The target was thiamine diphosphokinase from Carnobacteriaceae, the enzyme that converts thiamine to thiamine diphosphate. The site spanned a helix, a neighbouring strand and nearby loops, and mixed hydrophobic with charged side chains.

Target sequence, possibly one domain of the protein: MSNVHIMLGSPDHRQRSMPPMKEQDHYIGVDRGALLLAQNNYSIDLSLGDFDSITEDEKKIIEKVSKKIISFEPEKDDTDAELSLVYATEIFEAEQIILYGWSGGRLDHLLSIIMIVLQPRFEGIIAKLSFINQTNTVSFYLPGSYTLYKEQDKKYCSFIGLTALSNLTLDNSFKYTLDKESFEYPIALISNEFVMEKGTASFDKGLIAFIQSKD

Starting design, a helical minibinder of 71 residues: DEMEALREALKNLNSEELYLGYKAEKAEAEQALAALRASGDNSPAGEERKRQLRKLIRFLQPIVTAWEFRQ

Computed backbone of the complex, before any changes:
């Protein structure tokens, strides 16, 4: 089982998590995220971006550890995050794709990254995708029934309907339960809590972002 | 759509001849883009041509990259 780890270039050092180092996994560095991986002794399968904030000396550091470097022109049709997902899915055939370095800085960058899952071209990878920083884990669920496991350090769990939802059920392993409740619009059901080590959630239509978080 | 076209090209990418063809097409587009930028053409037609060339390069790049990773 091979995962792809994508390091974006978020400026918020306090929130940024580093991916685990695993020999079978692949590492993609995006702009300053490539430099961060290089400086922390990762081997990088692919470094990409326009590198307009990277000095020549920094780029040499990235080149030393990267199997391949792809530079794009500054004005592009896709964001760097979108391009990294294309490479992760179509070239590395990832089982799971984990994004790091996505939080902090400008709010519009954050919203654009979170909303990537709504693009039709990424529909087939939604279930493989997660976003991780120091205080949050984000995963995505298509309709179905799931056992969700509490992360020990996370107090809150939130069910974010990125679309309308049909028949959402949260069993009594959660502080706030729901019994086949439908919502005709996107809705953020925030600050729920596990009261056990795991809980069951199910729904029939829509797309949920599941977020476990701590202060 | 573009993702379906990319997947089909990657599925059919089974020879060095195809790879070299894609690589040459990308190099040609890169050369044309560089020439347009050097000319200083900021007309609406020039900007549209640059946009078309960037789009072509972005489509071809993952195809070229996939072959090179498989080697």
């Amino acid at each position: 089982m091979s995962n792809v780890h994508i390091m974006l270039g978020s400026p918020d050092h306090r929130q940024r998590s580093m991916p685990p180092m695993k020999e079978q996994d692949h590492y993609i560095g995006v702009d300053r995220g490539a430099l961060l991986l290089a400086q922390n002794n990762y081997s990088i399968d692919l470094s990409l971006g326009d590198f307009d904030s990277i000095t020549e000396d920094e780029k040499k550091i990235i080149e030393k550890v990267s199997k391949k470097i792809i530079s794009f022109e500054p004005e592009k049709d896709d964001t760097d995050a979108e391009l990294s997902l294309v490479y992760a899915t179509e070239i590395f055939e990832a089982e799971q794709i984990i994004l790091y370095g996505w939080s902090g800085g400008r709010l519009d960058h954050l919203l654009s990254i979170i909303m990537i899952v709504l693009q039709p071209r990424f529909e087939g990878i939604i279930a493989k995708l997660s976003f991780i920083n120091q205080t949050n884990t984000v995963s995505f669920y298509l309709p179905g029934s799931y056992t969700l496991y509490k992360e020990q350090d996370k107090k809150y769990c939130s069910f974010i309907g990125l679309t309308a939802l049909s028949n959402l059920t949260l069993d009594n392993s959660f502080k706030y339960t729901l019994d086949k409740e439908s919502f005709e619009y996107p809705i953020a059901l925030i600050s729920n809590e596990f009261v056990m080590e795991k809980g069951t959630a199910s729904f029939d239509k829509g797309l949920i972002a599941f977020i476990q978080s701590k202060d | 759509d573009e993702m379906e076209a990319l997947r089909e090209a990657l599925k059919n990418l089974n020879s060095e001849e195809l790879y070299l063809g894609y690589k040459a097409e990308k190099a040609e587009a890169e050369q044309a883009l560089a020439a347009l930028r050097a000319s200083g053409d900021n007309s609406p037609a020039g900007e549209e041509r640059k946009r078309q060339l960037r789009k072509l390069i972005r489509f071809l790049q993952p195809i070229v990259t996939a072959w090179e990773f498989r080697q």

All structures and binding effects described here were computed, not measured. Each round changed the working design, meaning the best design up to that point.

## Round 1: positions 6 and 7

Changing leucine 6 to proline and arginine 7 to asparagine gave what was predicted to be a severely compromised binder. Both original residues, in the binder's first helix, had rested against target Glu90, with Arg7 forming a salt bridge. The variant could not be placed reliably on the target, so there were no new contacts to read. Proline lacks a backbone amide hydrogen and may have disrupted the helix, though the paired substitutions left the cause open.

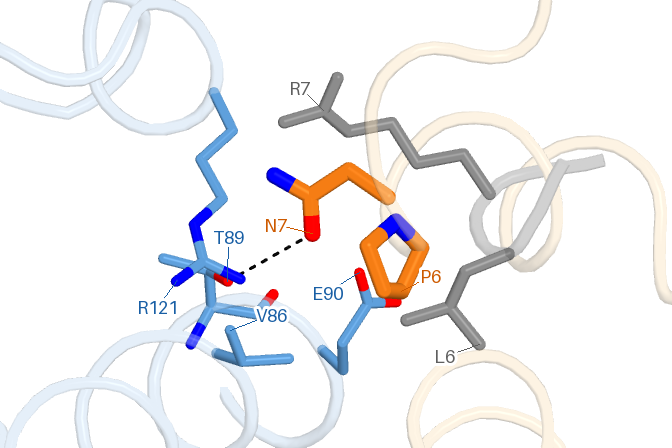
Leucine 6 to proline and arginine 7 to asparagine near target Val86, Glu90 and Arg121, with old side chains gray, new ones orange and target residues blue. Throughout, dashed lines are the polar contacts of just the one model drawn; the discussion ignores those that don't recur across predictions.

## Round 2: positions 62 and 64

With proline 62 to methionine and valine 64 to isoleucine, both in the third helix, the binder was expected to hold the target far more tightly. Pro62 had touched target Tyr87, whereas Met62 reached Val86 as well. Position 64 made no stable target contact before or after. Methionine plausibly covered the hydrophobic patch better and suited the helix better than proline, but neither substitution was tested alone. Both entered the working design.

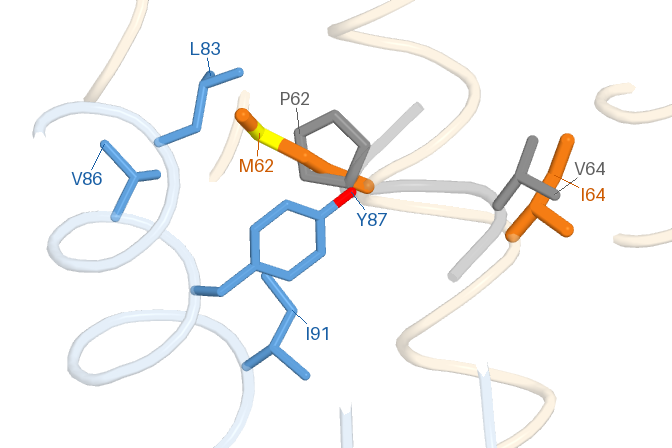
Proline 62 to methionine and valine 64 to isoleucine, with target Leu83, Val86, Tyr87 and Ile91.

## Round 3: position 7

On its own, arginine 7 to asparagine reduced predicted binding. Asn7 hydrogen-bonded to target Glu90 but lost arginine's salt bridge and packing, and binder Arg54 lost contact with target Glu75. A short, neutral amide was apparently a poorer partner for the carboxylate, and Arg7 stayed.

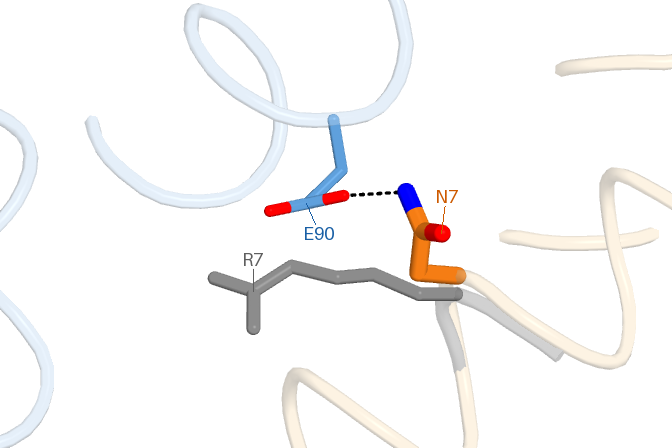
Arginine 7 to asparagine beside target Glu90.

## Round 4: positions 7 and 10

Carrying arginine 7 to phenylalanine and leucine 10 to lysine, the binder was predicted to bind worse than the working design. Phe7 made no lasting contact with the target. Leu10 had lain against target Glu90 and Ile91, while Lys10 formed a salt bridge to Glu90 and a hydrogen bond to its backbone. The third helix gained contacts with target Ile91, but these and the relocated charge seemingly did not make up for what was removed.

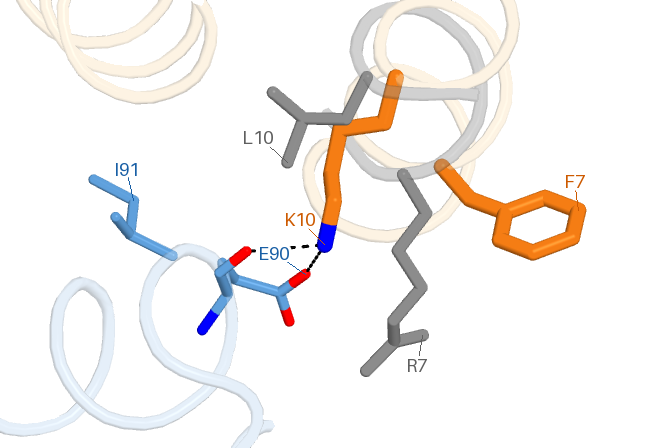
Arginine 7 to phenylalanine and leucine 10 to lysine, with target Glu90 and Ile91.

## Round 5: positions 66 and 69

As for alanine 66 to phenylalanine with phenylalanine 69 to asparagine, the modelled binding was looser. Late in the third helix, Phe66 touched target Ile91, as alanine had. Phe69 had nestled against target Asp45, Lys67, Lys68 and Phe92, but Asn69 only grazed Ile91 and Phe92. Losing that broad aromatic contact was the likelier cause, although this round could not separate the two substitutions.

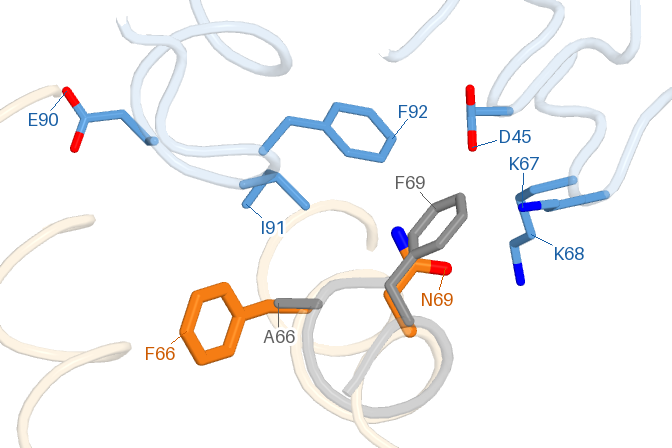
Alanine 66 to phenylalanine and phenylalanine 69 to asparagine, with target Asp45, Lys67, Lys68, Ile91 and Phe92.

## Round 6: position 54

The arginine 54 to lysine variant was predicted to bind about as well as the working design. This third-helix residue still touched target Glu75 but no longer formed a salt bridge with it, suggesting that the bridge contributed little. Arg54 was retained.

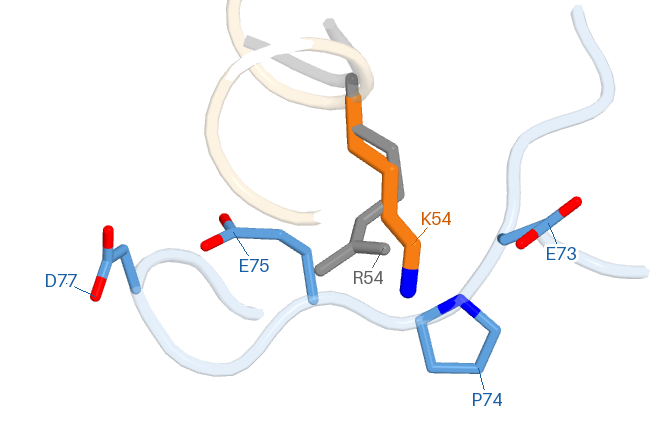
Arginine 54 to lysine near target Glu73, Glu75 and Asp77.

## Round 7: positions 58 and 62

Arginine 58 to tryptophan with methionine 62 to tryptophan behaved in the predictions as a badly compromised binder. Arg58 had contacted target Phe72 and Leu83, and Trp58 kept only Leu83. Trp62 stayed on target Tyr87 but traded Val86 for Glu90. Two bulky rings a helical turn apart may have fitted this surface less well than flexible chains, though either could have caused most of the loss.

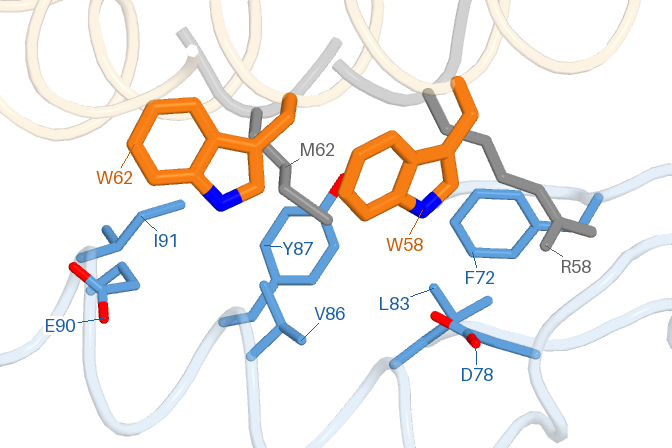
Arginine 58 to tryptophan and methionine 62 to tryptophan, with target Phe72, Leu83, Val86, Tyr87 and Glu90.

## Round 8: position 7

The arginine 7 to alanine variant was expected to bind more weakly than the working design. Ala7 scarcely reached target Glu90 and had no charge to pair with it. Like the asparagine result, this pointed to a need for length and positive charge here.

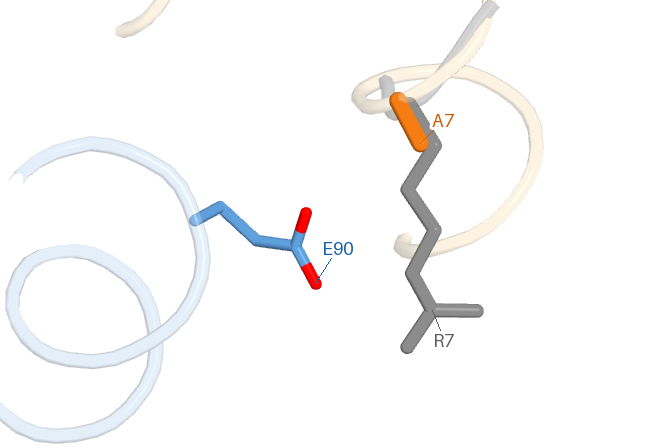
Arginine 7 to alanine beside target Glu90.

## Round 9: position 65

In the third helix, threonine 65 to leucine reduced computed binding. Thr65 had leaned on target Tyr87, and Leu65 kept that contact while adding Lys68 and Ile70. The contacts did not explain the loss, and Thr65 stayed.

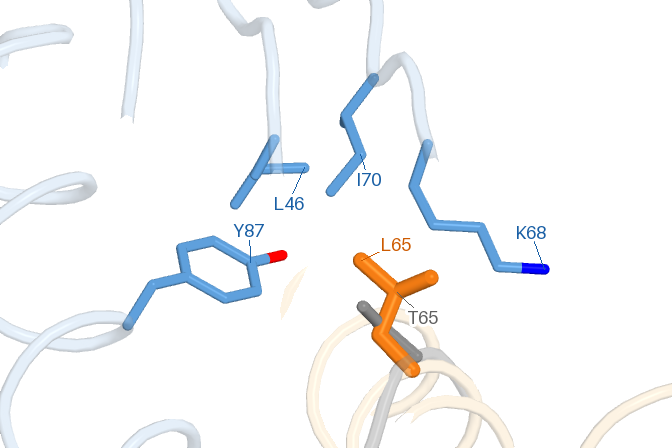
Threonine 65 to leucine among target Lys68, Ile70 and Tyr87.

## Round 10: position 61

Carrying glutamine 61 to glutamate, the binder was predicted to bind better than the working design. Glu61, in the third helix, preserved glutamine's packing against target Ile70 and added a salt bridge to target Lys68. Binder Thr65 also gained packing and a hydrogen bond with that lysine. The benefit probably came from adding a complementary charge with almost no change in shape. Glu61 was carried forward.

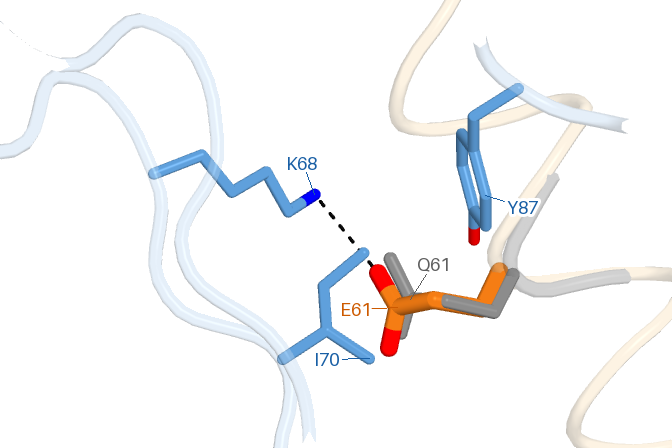
Glutamine 61 to glutamate, with target Lys68, Ile70 and Tyr87.

## Round 11: position 68

For glutamate 68 to glycine, the prediction was looser binding. Binder Glu68 had formed its own salt bridge with target Lys68, whereas glycine made no persistent contact, and binder Thr65 lost its hydrogen bond to the lysine. A new bridge from binder Arg51 to target Asp77 did not compensate. The weakened polar network was a likely cause, perhaps along with glycine's tendency to destabilize helices.

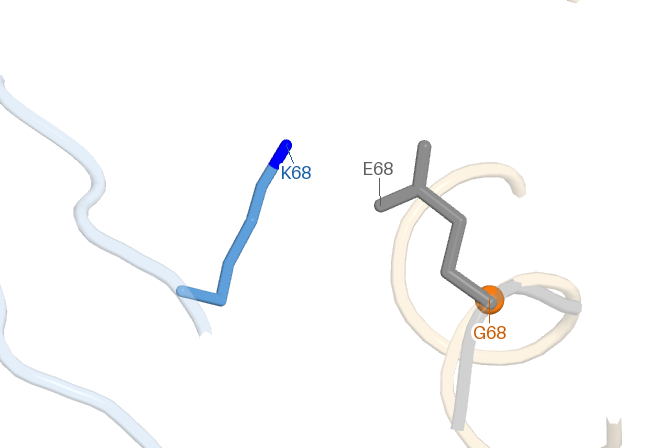
Binder glutamate 68 to glycine beside target Lys68.

## Round 12: position 58

The arginine 58 to leucine variant bound about as well as the working design in the modelling. Leu58 kept the contacts with target Phe72 and Leu83, while binder Arg51 and Arg54 gained contacts along the target's acidic loop. Position 58 therefore seemed to need well-fitting packing more than charge. With no clear gain, Arg58 stayed.

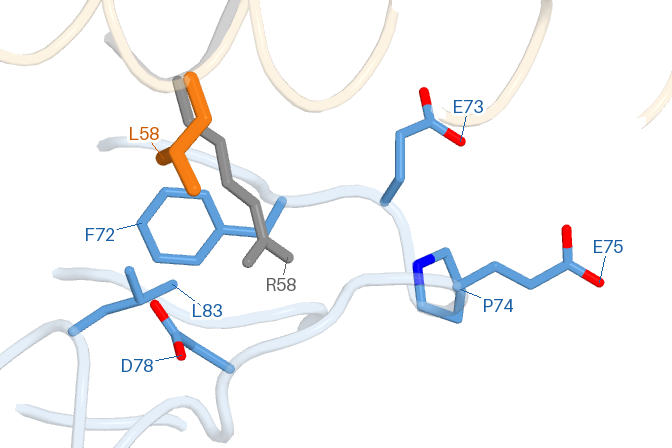
Arginine 58 to leucine, with target Phe72, Glu75, Asp78 and Leu83.

## Round 13: position 61

Glutamate 61 to methionine gave a binder predicted to be weaker. Met61 still lay against target Ile70, but the salt bridge to target Lys68 disappeared, as did binder Thr65's hydrogen bond to it. Glutamine and methionine had both supplied the packing and both fallen short of glutamate, which argued that the charge mattered.

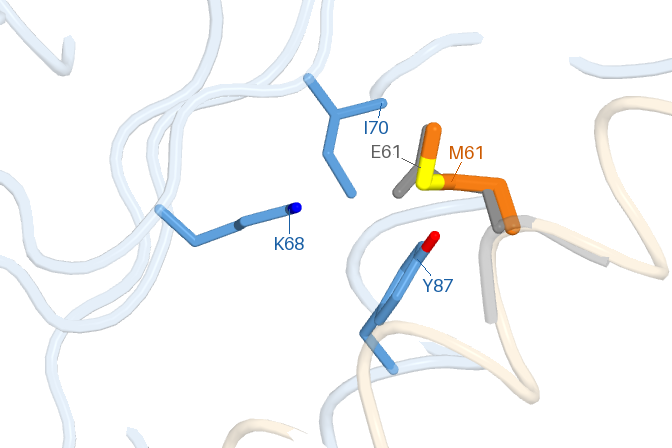
Glutamate 61 to methionine, with target Lys68, Ile70 and Tyr87.

## Round 14: position 69

With phenylalanine 69 to glutamine, the binder was expected to hold the target more weakly. Gln69 retained contact with target Phe92 but lost Asp45, Lys67 and Lys68. New salt bridges from binder Arg51 and Arg58 to target Asp77 and Asp78, respectively, were not enough to offset this. The single substitution supported the suspicion from round 5 that a polar amide could not replace the ring's broad surface.

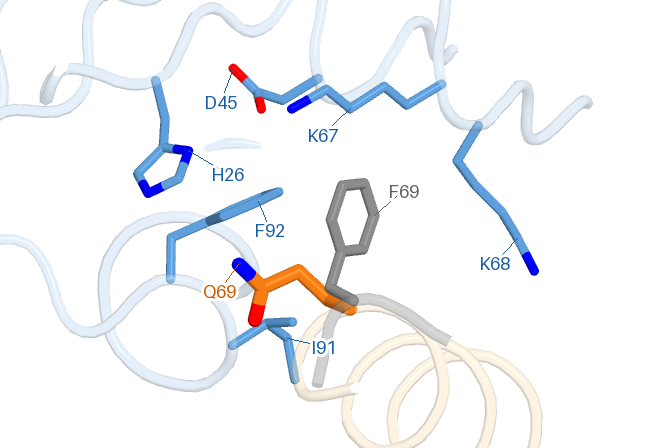
Phenylalanine 69 to glutamine, with target Asp45, Lys67, Lys68 and Phe92.

## Round 15: position 66

Alanine 66 to tyrosine boosted predicted binding and was kept. Tyr66 contacted target Ile91, as alanine had, but binder Thr65 now touched Ile91 too, and binder Arg70 hydrogen-bonded to its backbone. The larger side chain may have covered the isoleucine more fully and settled its neighbours against the target. Any similar benefit from Phe66 in round 5 could have been masked by the loss of Phe69.

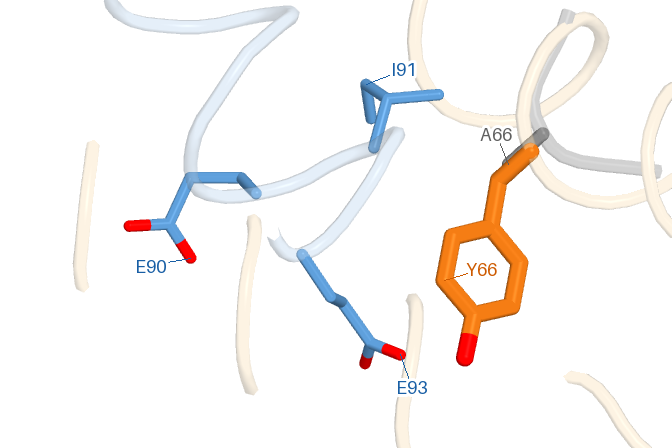
Alanine 66 to tyrosine, with target Glu90, Ile91 and Glu93.

## What the predictions favored

The best design overall came from round 15 and was predicted to bind far better than the start. It carried proline 62 to methionine, valine 64 to isoleucine, glutamine 61 to glutamate and alanine 66 to tyrosine.

Final sequence: DEMEALREALKNLNSEELYLGYKAEKAEAEQALAALRASGDNSPAGEERKRQLRKLIRFLEMIITYWEFRQ

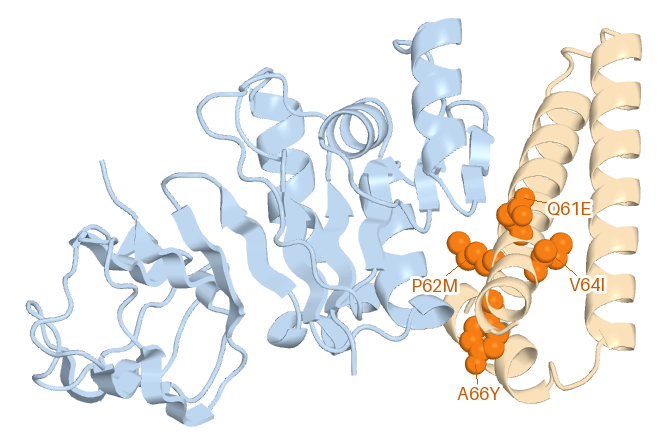
The whole final complex, with the target pale blue, the binder pale orange and side chains that differ from the start as orange spheres.

The binder's third helix carried most of this confidently modelled interface. The predictions favored methionine at 62 against target Val86 and Tyr87 (introduced together with Ile64), tyrosine at 66 against target Ile91, and phenylalanine at 69 beside target Phe92. Around that hydrophobic strip they favored specific charge pairs: glutamates at binder positions 61 and 68 for target Lys68, supported by binder Thr65, and arginine at binder position 7 for target Glu90. The positions near the acidic loop were more forgiving, accepting lysine at 54 or leucine at 58.

The predictions argued against short or neutral replacements for Arg7, uncharged residues at 61, leucine at 65, glycine at 68 and polar amides at 69. The largest predicted losses came from two pairs of substitutions, proline at 6 with asparagine at 7, and tryptophans at both 58 and 62.